Designing a minibinder against the C-terminal domain of FlgA

An exposed β-strand edge poses two chemical problems at once. Its backbone needs hydrogen-bond partners to replace water, while the nonpolar side chains beside it need a complementary surface to cover them. The site considered here is such an edge, on the C-terminal domain of the flagellar basal body P-ring formation protein FlgA from Sphingomonadales.

Target sequence: MAQAQFADPADIDLAVAQFTGLPIGAEGGARQLTDRRLRLARCNTPLALSWHGSARANVVVECPDRGGWRIFVPVREAQREQVASEAPLVSRGDSVSVAVAGPGFTVSQVGEAMDSGAAGEWVRVRIAGRRDVLRARVERPGVVVLPLS

Starting design, a minibinder of 92 residues: GIKEKMKKIIKYYMKKFPKPNDKLFEKMKKEIEKFKSAESMFINFAKIMILLIKLARKVSSKKDKKEIIKLMKKLAKIAGIKLDFKEKIIKQ

Predicted structure:
């Protein structure tokens, strides 16, 4: 059977819905169906999909063929997903206390956060006076901890 | 360096106790040898503090307990680490 010269927009729609896990038009899904007038070359390899933007505002749909194409599919705002992105308790550049707690004692040093992180997230910290960095878990504002183990 | 200073002062203090604690000293030496990065130095320093607290709880003499606390504080100064310590833990 002769193959069409253009990618089928319905195949793009299906791939995006599978990737987001949500129907097109739903909150968190693609905003709308792929334009039926779109003339993209037929893709001979499986489409590659990924998120674009810090808030997952778009899905990138890519044909990885040589001379292929890349389109950006807008995603409807999902209120739950945007609210689930916690504000960082430690920001890159912050002066932080790096602590290890033991039975009846705490040892600590001052360092500079090299990453931003919310509670429970791991960040790199450069200890004052040293060139190397360590990784520690954000416990509370300005405080990161290293577990003993 | 820091490793040699710490080993030297630990050895000096361990001689002050009525009975040598060779096994404990060797454990502390092993933790010092792990001082290779900022992370390992900090983690293994904390382990040395735990070992010294265990020693302080085993000794019966109040004088010996105070000497162990002095050692902990001197090691923290050598390492450039802030030590917050509640002496009640040792007096149990």
């Amino acid at each position: 059977m002769a193959q069409a010269q253009f990618a089928d927009p319905a195949d793009i729609d299906l791939a995006v819905a599978q990737f987001t896990g949500l129907p097109i038009g739903a909150e968190g899904g693609a905003r709308q169906l792929t334009d039926r007038r779109l003339r993209l070359a037929r893709c001979n390899t499986p489409l590659a999909l990924s998120w674009h933007g810090s808030a997952r505002a778009n899905v990138v749909v890519e044909c990885p063929d040589r001379g292929g194409w890349r389109i950006f599919v807008p995603v409807r705002e999902a209120q739950r997903e945007q609210v689930a992105s916690e504000a960082p308790l430690v920001s890159r550049g912050d002066s932080v206390s790096v602590a290890v707690a033991g039975p009846g004692f705490t040892v600590s040093q001052v360092g500079e956060a090299m990453d931003s992180g919310a509670a429970g997230e791991w960040v790199r910290v450069r200890i004052a006076g040293r060139r190397d960095v360590l990784r520690a878990r954000v416990e509370r504002p300005g405080v990161v901890v290293l577990p003993l183990s | 360096g820091i490793k040699e200073k710490m080993k030297k002062i630990i050895k000096y203090y361990m001689k002050k106790f009525p009975k040598p604690n060779d096994k404990l000293f060797e454990k502390m030496k092993k933790e010092i040898e792990k001082f290779k990065s900022a992370e390992s130095m900090f983690i293994n320093f904390a382990k040395i503090m735990i070992l010294l607290i265990k020693l302080a709880r085993k000794v019966s003499s109040k004088k010996d307990k105070k000497e162990i606390i002095k050692l902990m504080k001197k090691l923290a100064k050598i390492a450039g680490i802030k030590l917050d310590f509640k002496e009640k833990i040792i007096k149990q």

All structures and changes in binding described here are computed predictions, not measurements.

In the starting complex, binder residues Lys82, Asp84 and Lys86 form backbone hydrogen bonds with target Ser108, Thr106 and Gly104, respectively. The binder's third helix lies alongside, with Phe42 on a patch around target Val100 and Val107, and with Ala46, Met49, Ile50 and Ile53 against target Phe105. Every mutation is made in the binder, on the best design so far, which is initially the starting design.

The first design combines p.Phe42Thr and p.Ile43Gly, and its predicted binding is, in a word, worse. Phe42 covers target Val98, Val100, Val107 and Leu146, among others, whereas threonine offers only a hydrogen bond to Gln109. Ile43 rests on target Leu146 and Leu148, but glycine hardly reaches Leu148. Both mutations remove nonpolar surface from the helix, which probably costs more than the new bond returns.

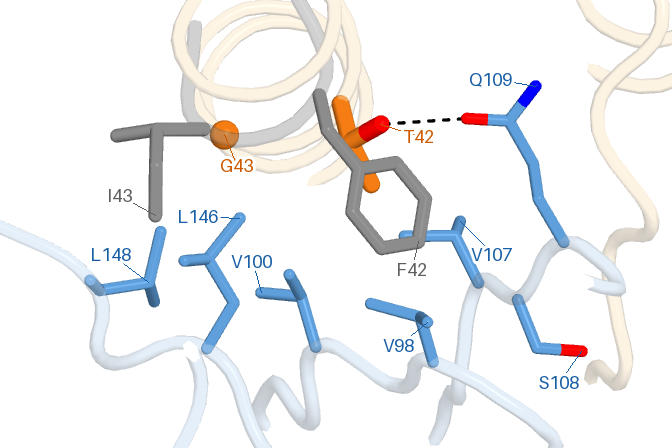
Mutations p.Phe42Thr and p.Ile43Gly beside target Val100, Val107, Gln109 and Leu148, with old side chains in gray, new ones in orange and target residues in blue. Throughout, dashed lines are the polar contacts of just the one model drawn; the description keeps to bonds found in a majority of the models.

The next design alters the binder's strand with p.Leu83His and p.Asp84Tyr, and the predicted outcome is a steep decline. Leu83 packs against target Phe105, while the more polar histidine only grazes Thr106 and Val107. Tyr84 keeps the backbone bond to target Thr106, so the lost leucine is the likelier cause, although helix contacts with target Leu146 and Leu148 also disappear.

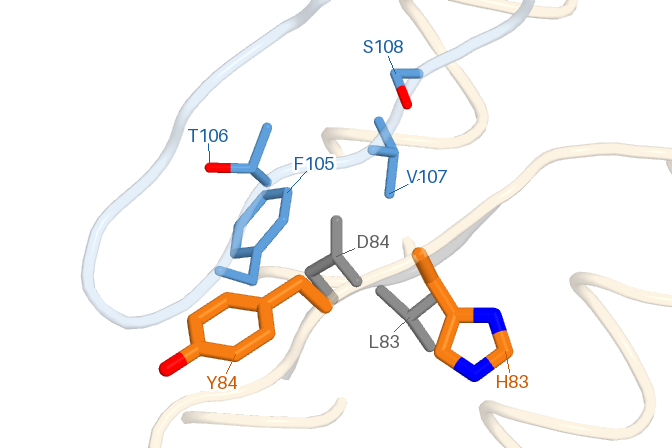
Mutations p.Leu83His and p.Asp84Tyr beside target Phe105, Thr106 and Val107.

After p.Glu39Leu and p.Lys86Asn, predicted binding is on par with that of the best design so far. On the helix, leucine retains the glutamate's contact with target Leu146 but loses Leu134. In the loop, Asn86 keeps the backbone bond to target Gly104. Neither original charge appears essential, but the starting design stays in place.

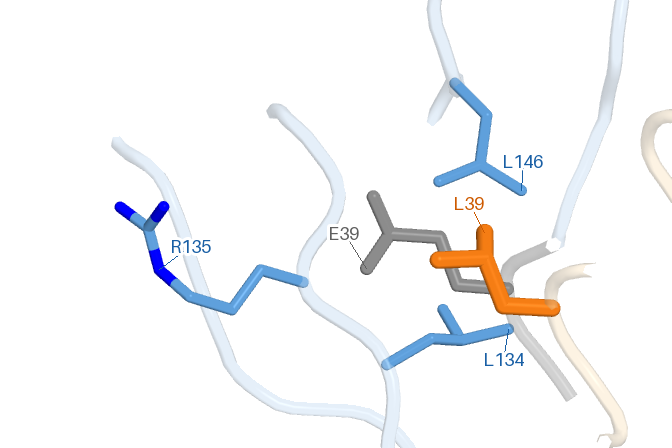
Mutation p.Glu39Leu beside target Leu134 and Leu146.

As for p.Met49Lys with p.Lys86Gly, the binder is predicted to bind far worse. Met49 ordinarily lies against target Phe105 and Lys86 bonds to Gly104, but this variant cannot be placed on the target with confidence, so its contacts are unknown. A charge beside the aromatic ring could be costly, as could a more flexible loop.

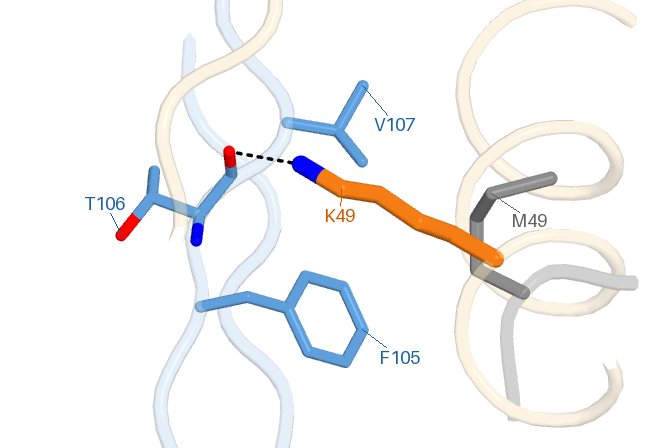
Mutation p.Met49Lys near target Phe105, Thr106 and Val107.

With p.Phe42Tyr and p.Asp84His in place, predicted binding falls. Tyrosine keeps most of the phenylalanine's packing and adds hydrogen bonding to the target backbone at Val98 and Val107 to Gln109, while His84 preserves the strand pairing. However, binder Ile43 leaves target Leu148 and binder Ala46 leaves Val100, suggesting that the hydroxyl is accommodated at the expense of neighboring contacts.

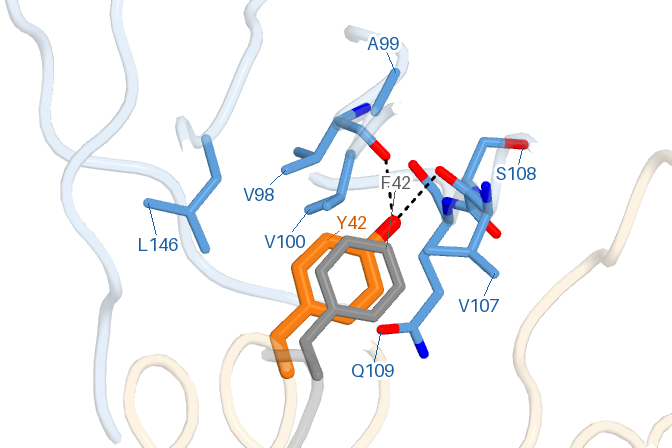
Mutation p.Phe42Tyr beside target Val98, Val107, Ser108 and Gln109.

Upon p.Glu39Arg and p.Ile43Arg, the complex is predicted to form about as readily as before. Arg39 still touches target Leu146, though not Leu134. Arg43 trades the isoleucine's packing on two leucines for contact with target Ser149 and hydrogen bonds to the backbone of Leu148 and Ser149. This margin of the site seems to accept long, charged side chains, but the pair is not retained.

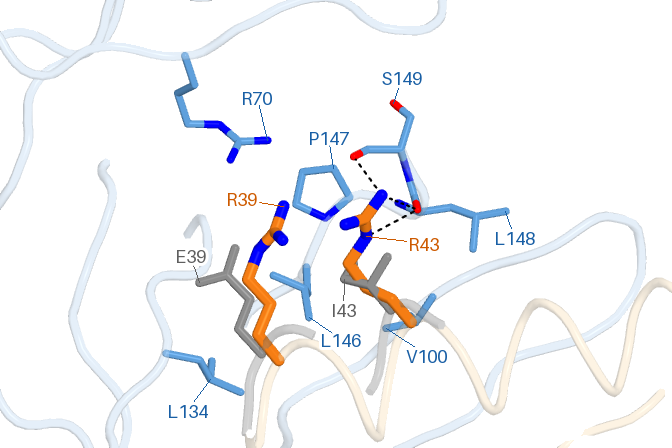
Mutations p.Glu39Arg and p.Ile43Arg beside target Leu146, Leu148 and Ser149.

For p.Phe42Trp together with p.Lys82Ile, the prediction can be summed up as much worse. Despite its larger ring, tryptophan loses target Val98, Ala99 and Leu146, and binder Ile43 loses Leu148. Ile82 maintains the backbone bond to target Ser108. The indole may be too bulky to sit well, although a contribution from replacing the lysine cannot be excluded.

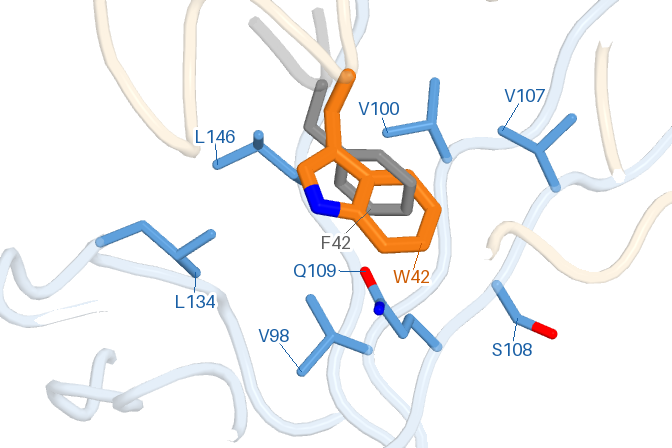
Mutation p.Phe42Trp beside target Val98, Val100, Val107 and Leu146.

Another design introduces p.Leu52Ala and p.Asp84Phe, and the predicted outcome is an improvement. Neither leucine nor alanine at helix position 52 makes steady contact with the target, and Phe84 forms the same backbone bond to target Thr106 as aspartate. These contacts do not explain the gain. Both mutations are carried forward in what is now the best design so far.

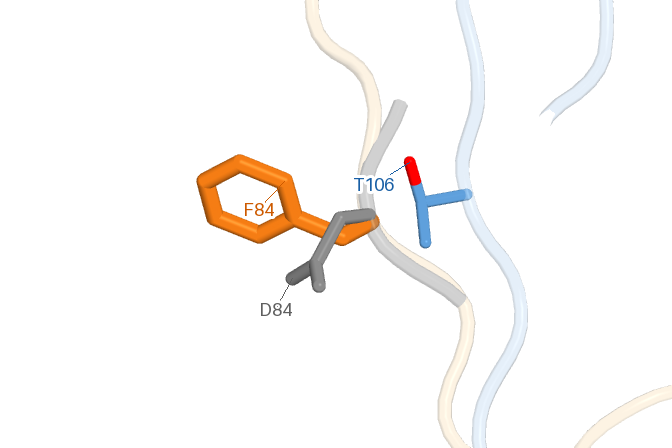
Mutation p.Asp84Phe beside target Thr106, with the old binder laid onto the new pose.

Following p.Phe42Ile and the reversion p.Phe84Asp, predicted binding is better than that of the best design so far. Isoleucine gives up target Val98 and Ala99 but holds Val100, Val107, Ser108 and Gln109, and position 84 keeps its backbone bond. A compact nonpolar side chain may fit this patch more comfortably, although the reversion could also contribute. This design, with Ile42, Ala52 and Asp84, becomes the basis for further mutation.

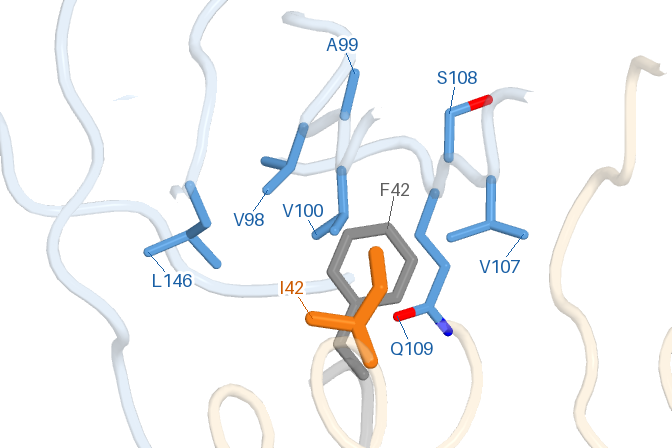
Mutation p.Phe42Ile beside target Val98, Val100, Val107 and Gln109.

With p.Ala38Arg and p.Ala46Leu, the binder ends up with far worse predicted binding. Ala38 nestles against target Ile127 and Arg130 and makes a backbone hydrogen bond to Asp132, whereas arginine merely brushes Asp132. Leu46 adds target Ala101, Val107 and Leu148 to the alanine's contacts with Val100 and Phe105, yet binder Glu39 loses Leu146. Larger side chains at these close approaches may prop the helix away from the target.

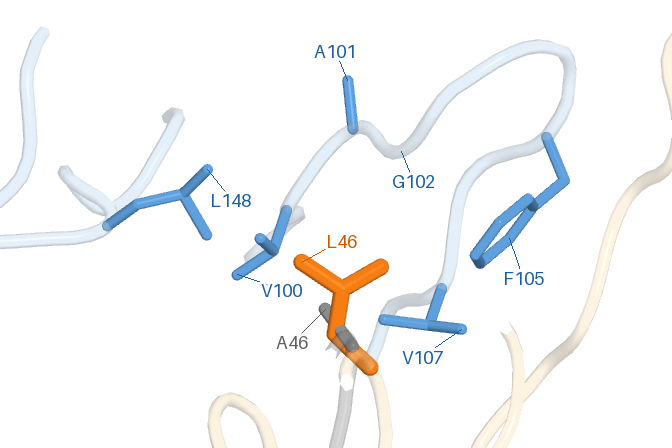
Mutation p.Ala46Leu beside target Val100, Phe105, Val107 and Leu148.

Once p.Ala38Glu and p.Glu39Asp are in place, predicted binding falls. Neither new residue touches the target steadily, so the contacts with target Ile127, Arg130, Asp132 and Leu146 are lost, and binder Ala46 also leaves Phe105. New contacts elsewhere, including binder Ser40 on target Leu134, apparently do not compensate.

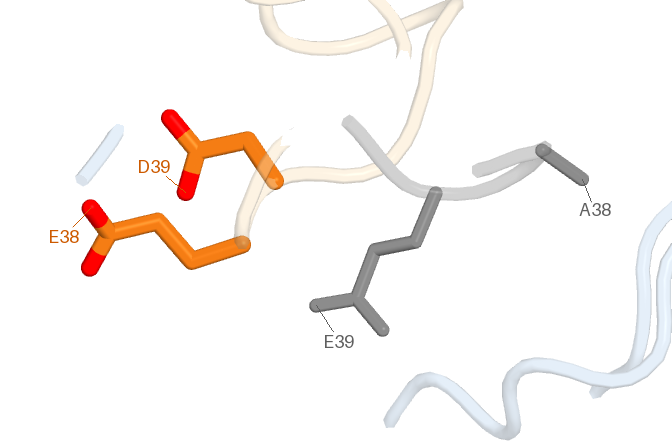
Mutations p.Ala38Glu and p.Glu39Asp, with the old binder laid onto the new pose and no target residue close enough to be drawn.

Upon p.Ile42Asn and p.Asp84Tyr, the complex is expected to form less readily. Asparagine hydrogen-bonds to target Gln109 and touches Leu146, but abandons the isoleucine's packing on Val100 and Val107. Tyr84 again keeps the strand pairing. As with threonine, a polar bond at position 42 seems a poor substitute for covering the valines.

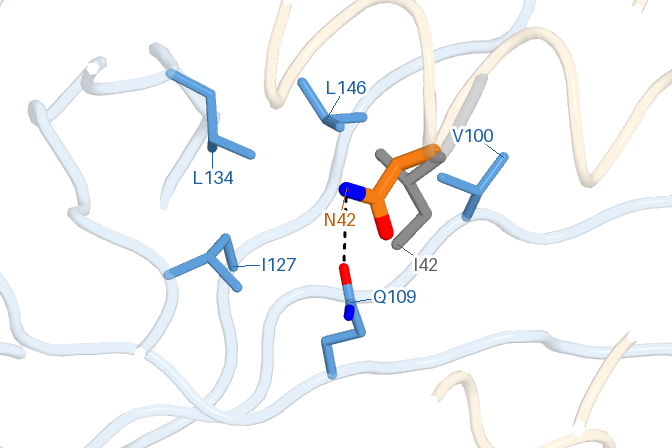
Mutation p.Ile42Asn near target Val100, Gln109 and Leu146, with the old binder laid onto the new pose.

The predicted effect of p.Ile50Thr with p.Lys58Ser is, in a word, neutral. Thr50 keeps the isoleucine's contact with target Pro103 but loses Phe105, and position 58, further along the helix, has no steady target contact in either form. The other residues around Phe105 may make this contact dispensable. Neither mutation is kept.

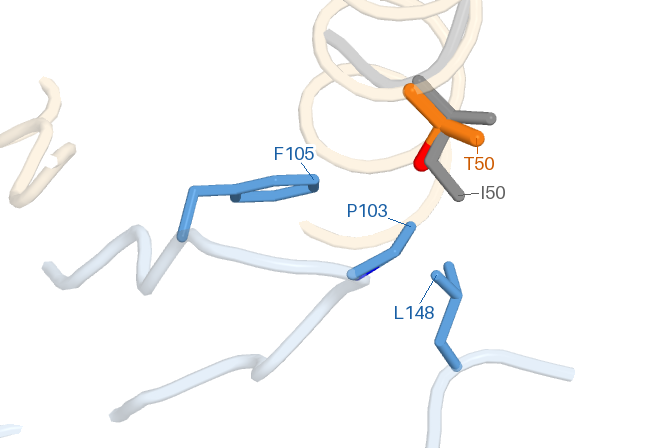
Mutation p.Ile50Thr beside target Pro103 and Phe105.

A further design pairs p.Ala38Lys with p.Glu39Asp, and the predicted outcome is a decline. Both positions again lose their steady contacts, and binder Ala46 loses target Phe105. Since either charge at position 38 gives this result, size may matter more than sign. Both designs also contain Asp39, however, which may be too short to reach target Leu146.

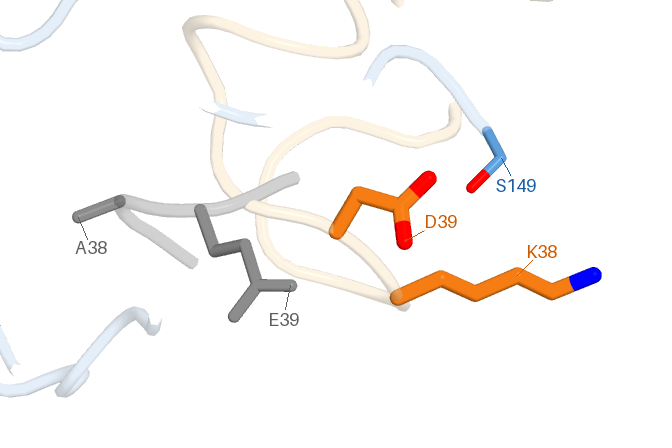
Mutations p.Ala38Lys and p.Glu39Asp near target Ser149, with the old binder laid onto the new pose.

After p.Ile42Leu and p.Ile81Val, predicted binding matches that of the best design so far. Leucine keeps target Val100, Val107 and Gln109, and exchanges Ser108 for Val98 and Leu146. In the loop, the shorter Val81 retains target Gln109 but loses Val107. Both mutations preserve aliphatic character, which probably explains the tolerance, and neither is carried forward.

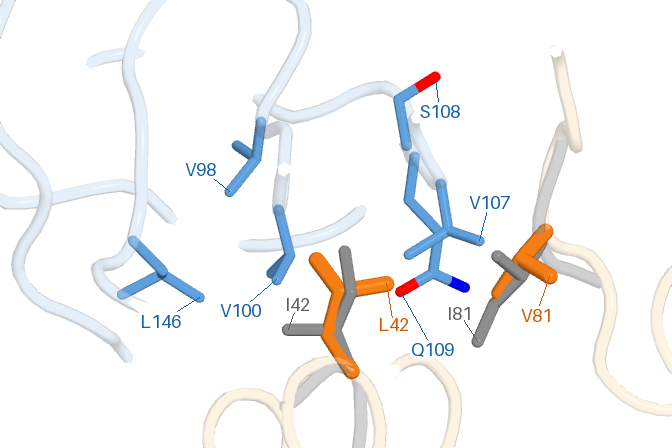
Mutations p.Ile42Leu and p.Ile81Val beside target Val98, Val107, Gln109 and Leu146.

The best design overall is therefore the ninth, which differs from the start only by p.Phe42Ile and p.Leu52Ala. Its interface is modelled with confidence, and its predicted binding is far better than that of the starting design.

Final sequence: GIKEKMKKIIKYYMKKFPKPNDKLFEKMKKEIEKFKSAESMIINFAKIMILAIKLARKVSSKKDKKEIIKLMKKLAKIAGIKLDFKEKIIKQ

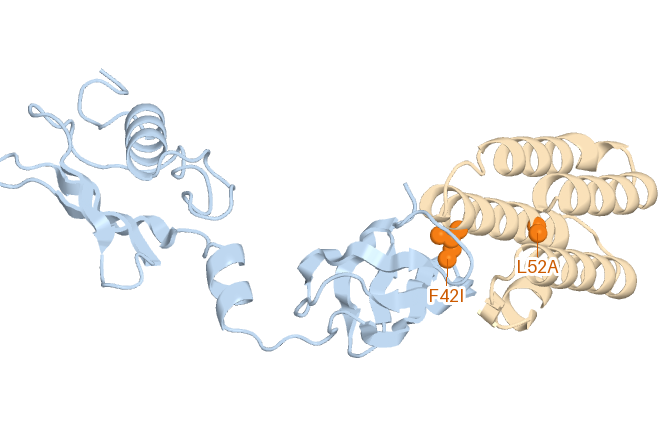
The whole final complex, with the target in pale blue, the binder in pale orange and the side chains that differ from the start as orange spheres.

Because mutations are tested in pairs, preferences at individual positions remain inferences. The predictions favor a binder that pairs its backbone with target Thr106 and Ser108 through positions 84 and 82, while surrounding target Phe105 with nonpolar side chains, notably Met49 and Leu83. Over target Val100 and Val107, they favor a medium-sized aliphatic residue, isoleucine or leucine, at binder position 42. Alanine suits the close approaches at 38 and 46, and a side chain long enough to reach target Leu146 suits 39. Arginine at 43 and threonine at 50 appear tolerated. The changes to avoid, on these predictions, are polar residues or tryptophan at 42, charged or polar replacements at 49 and 83, and added bulk at 38 and 46, even where they offer new hydrogen bonds or more contacts.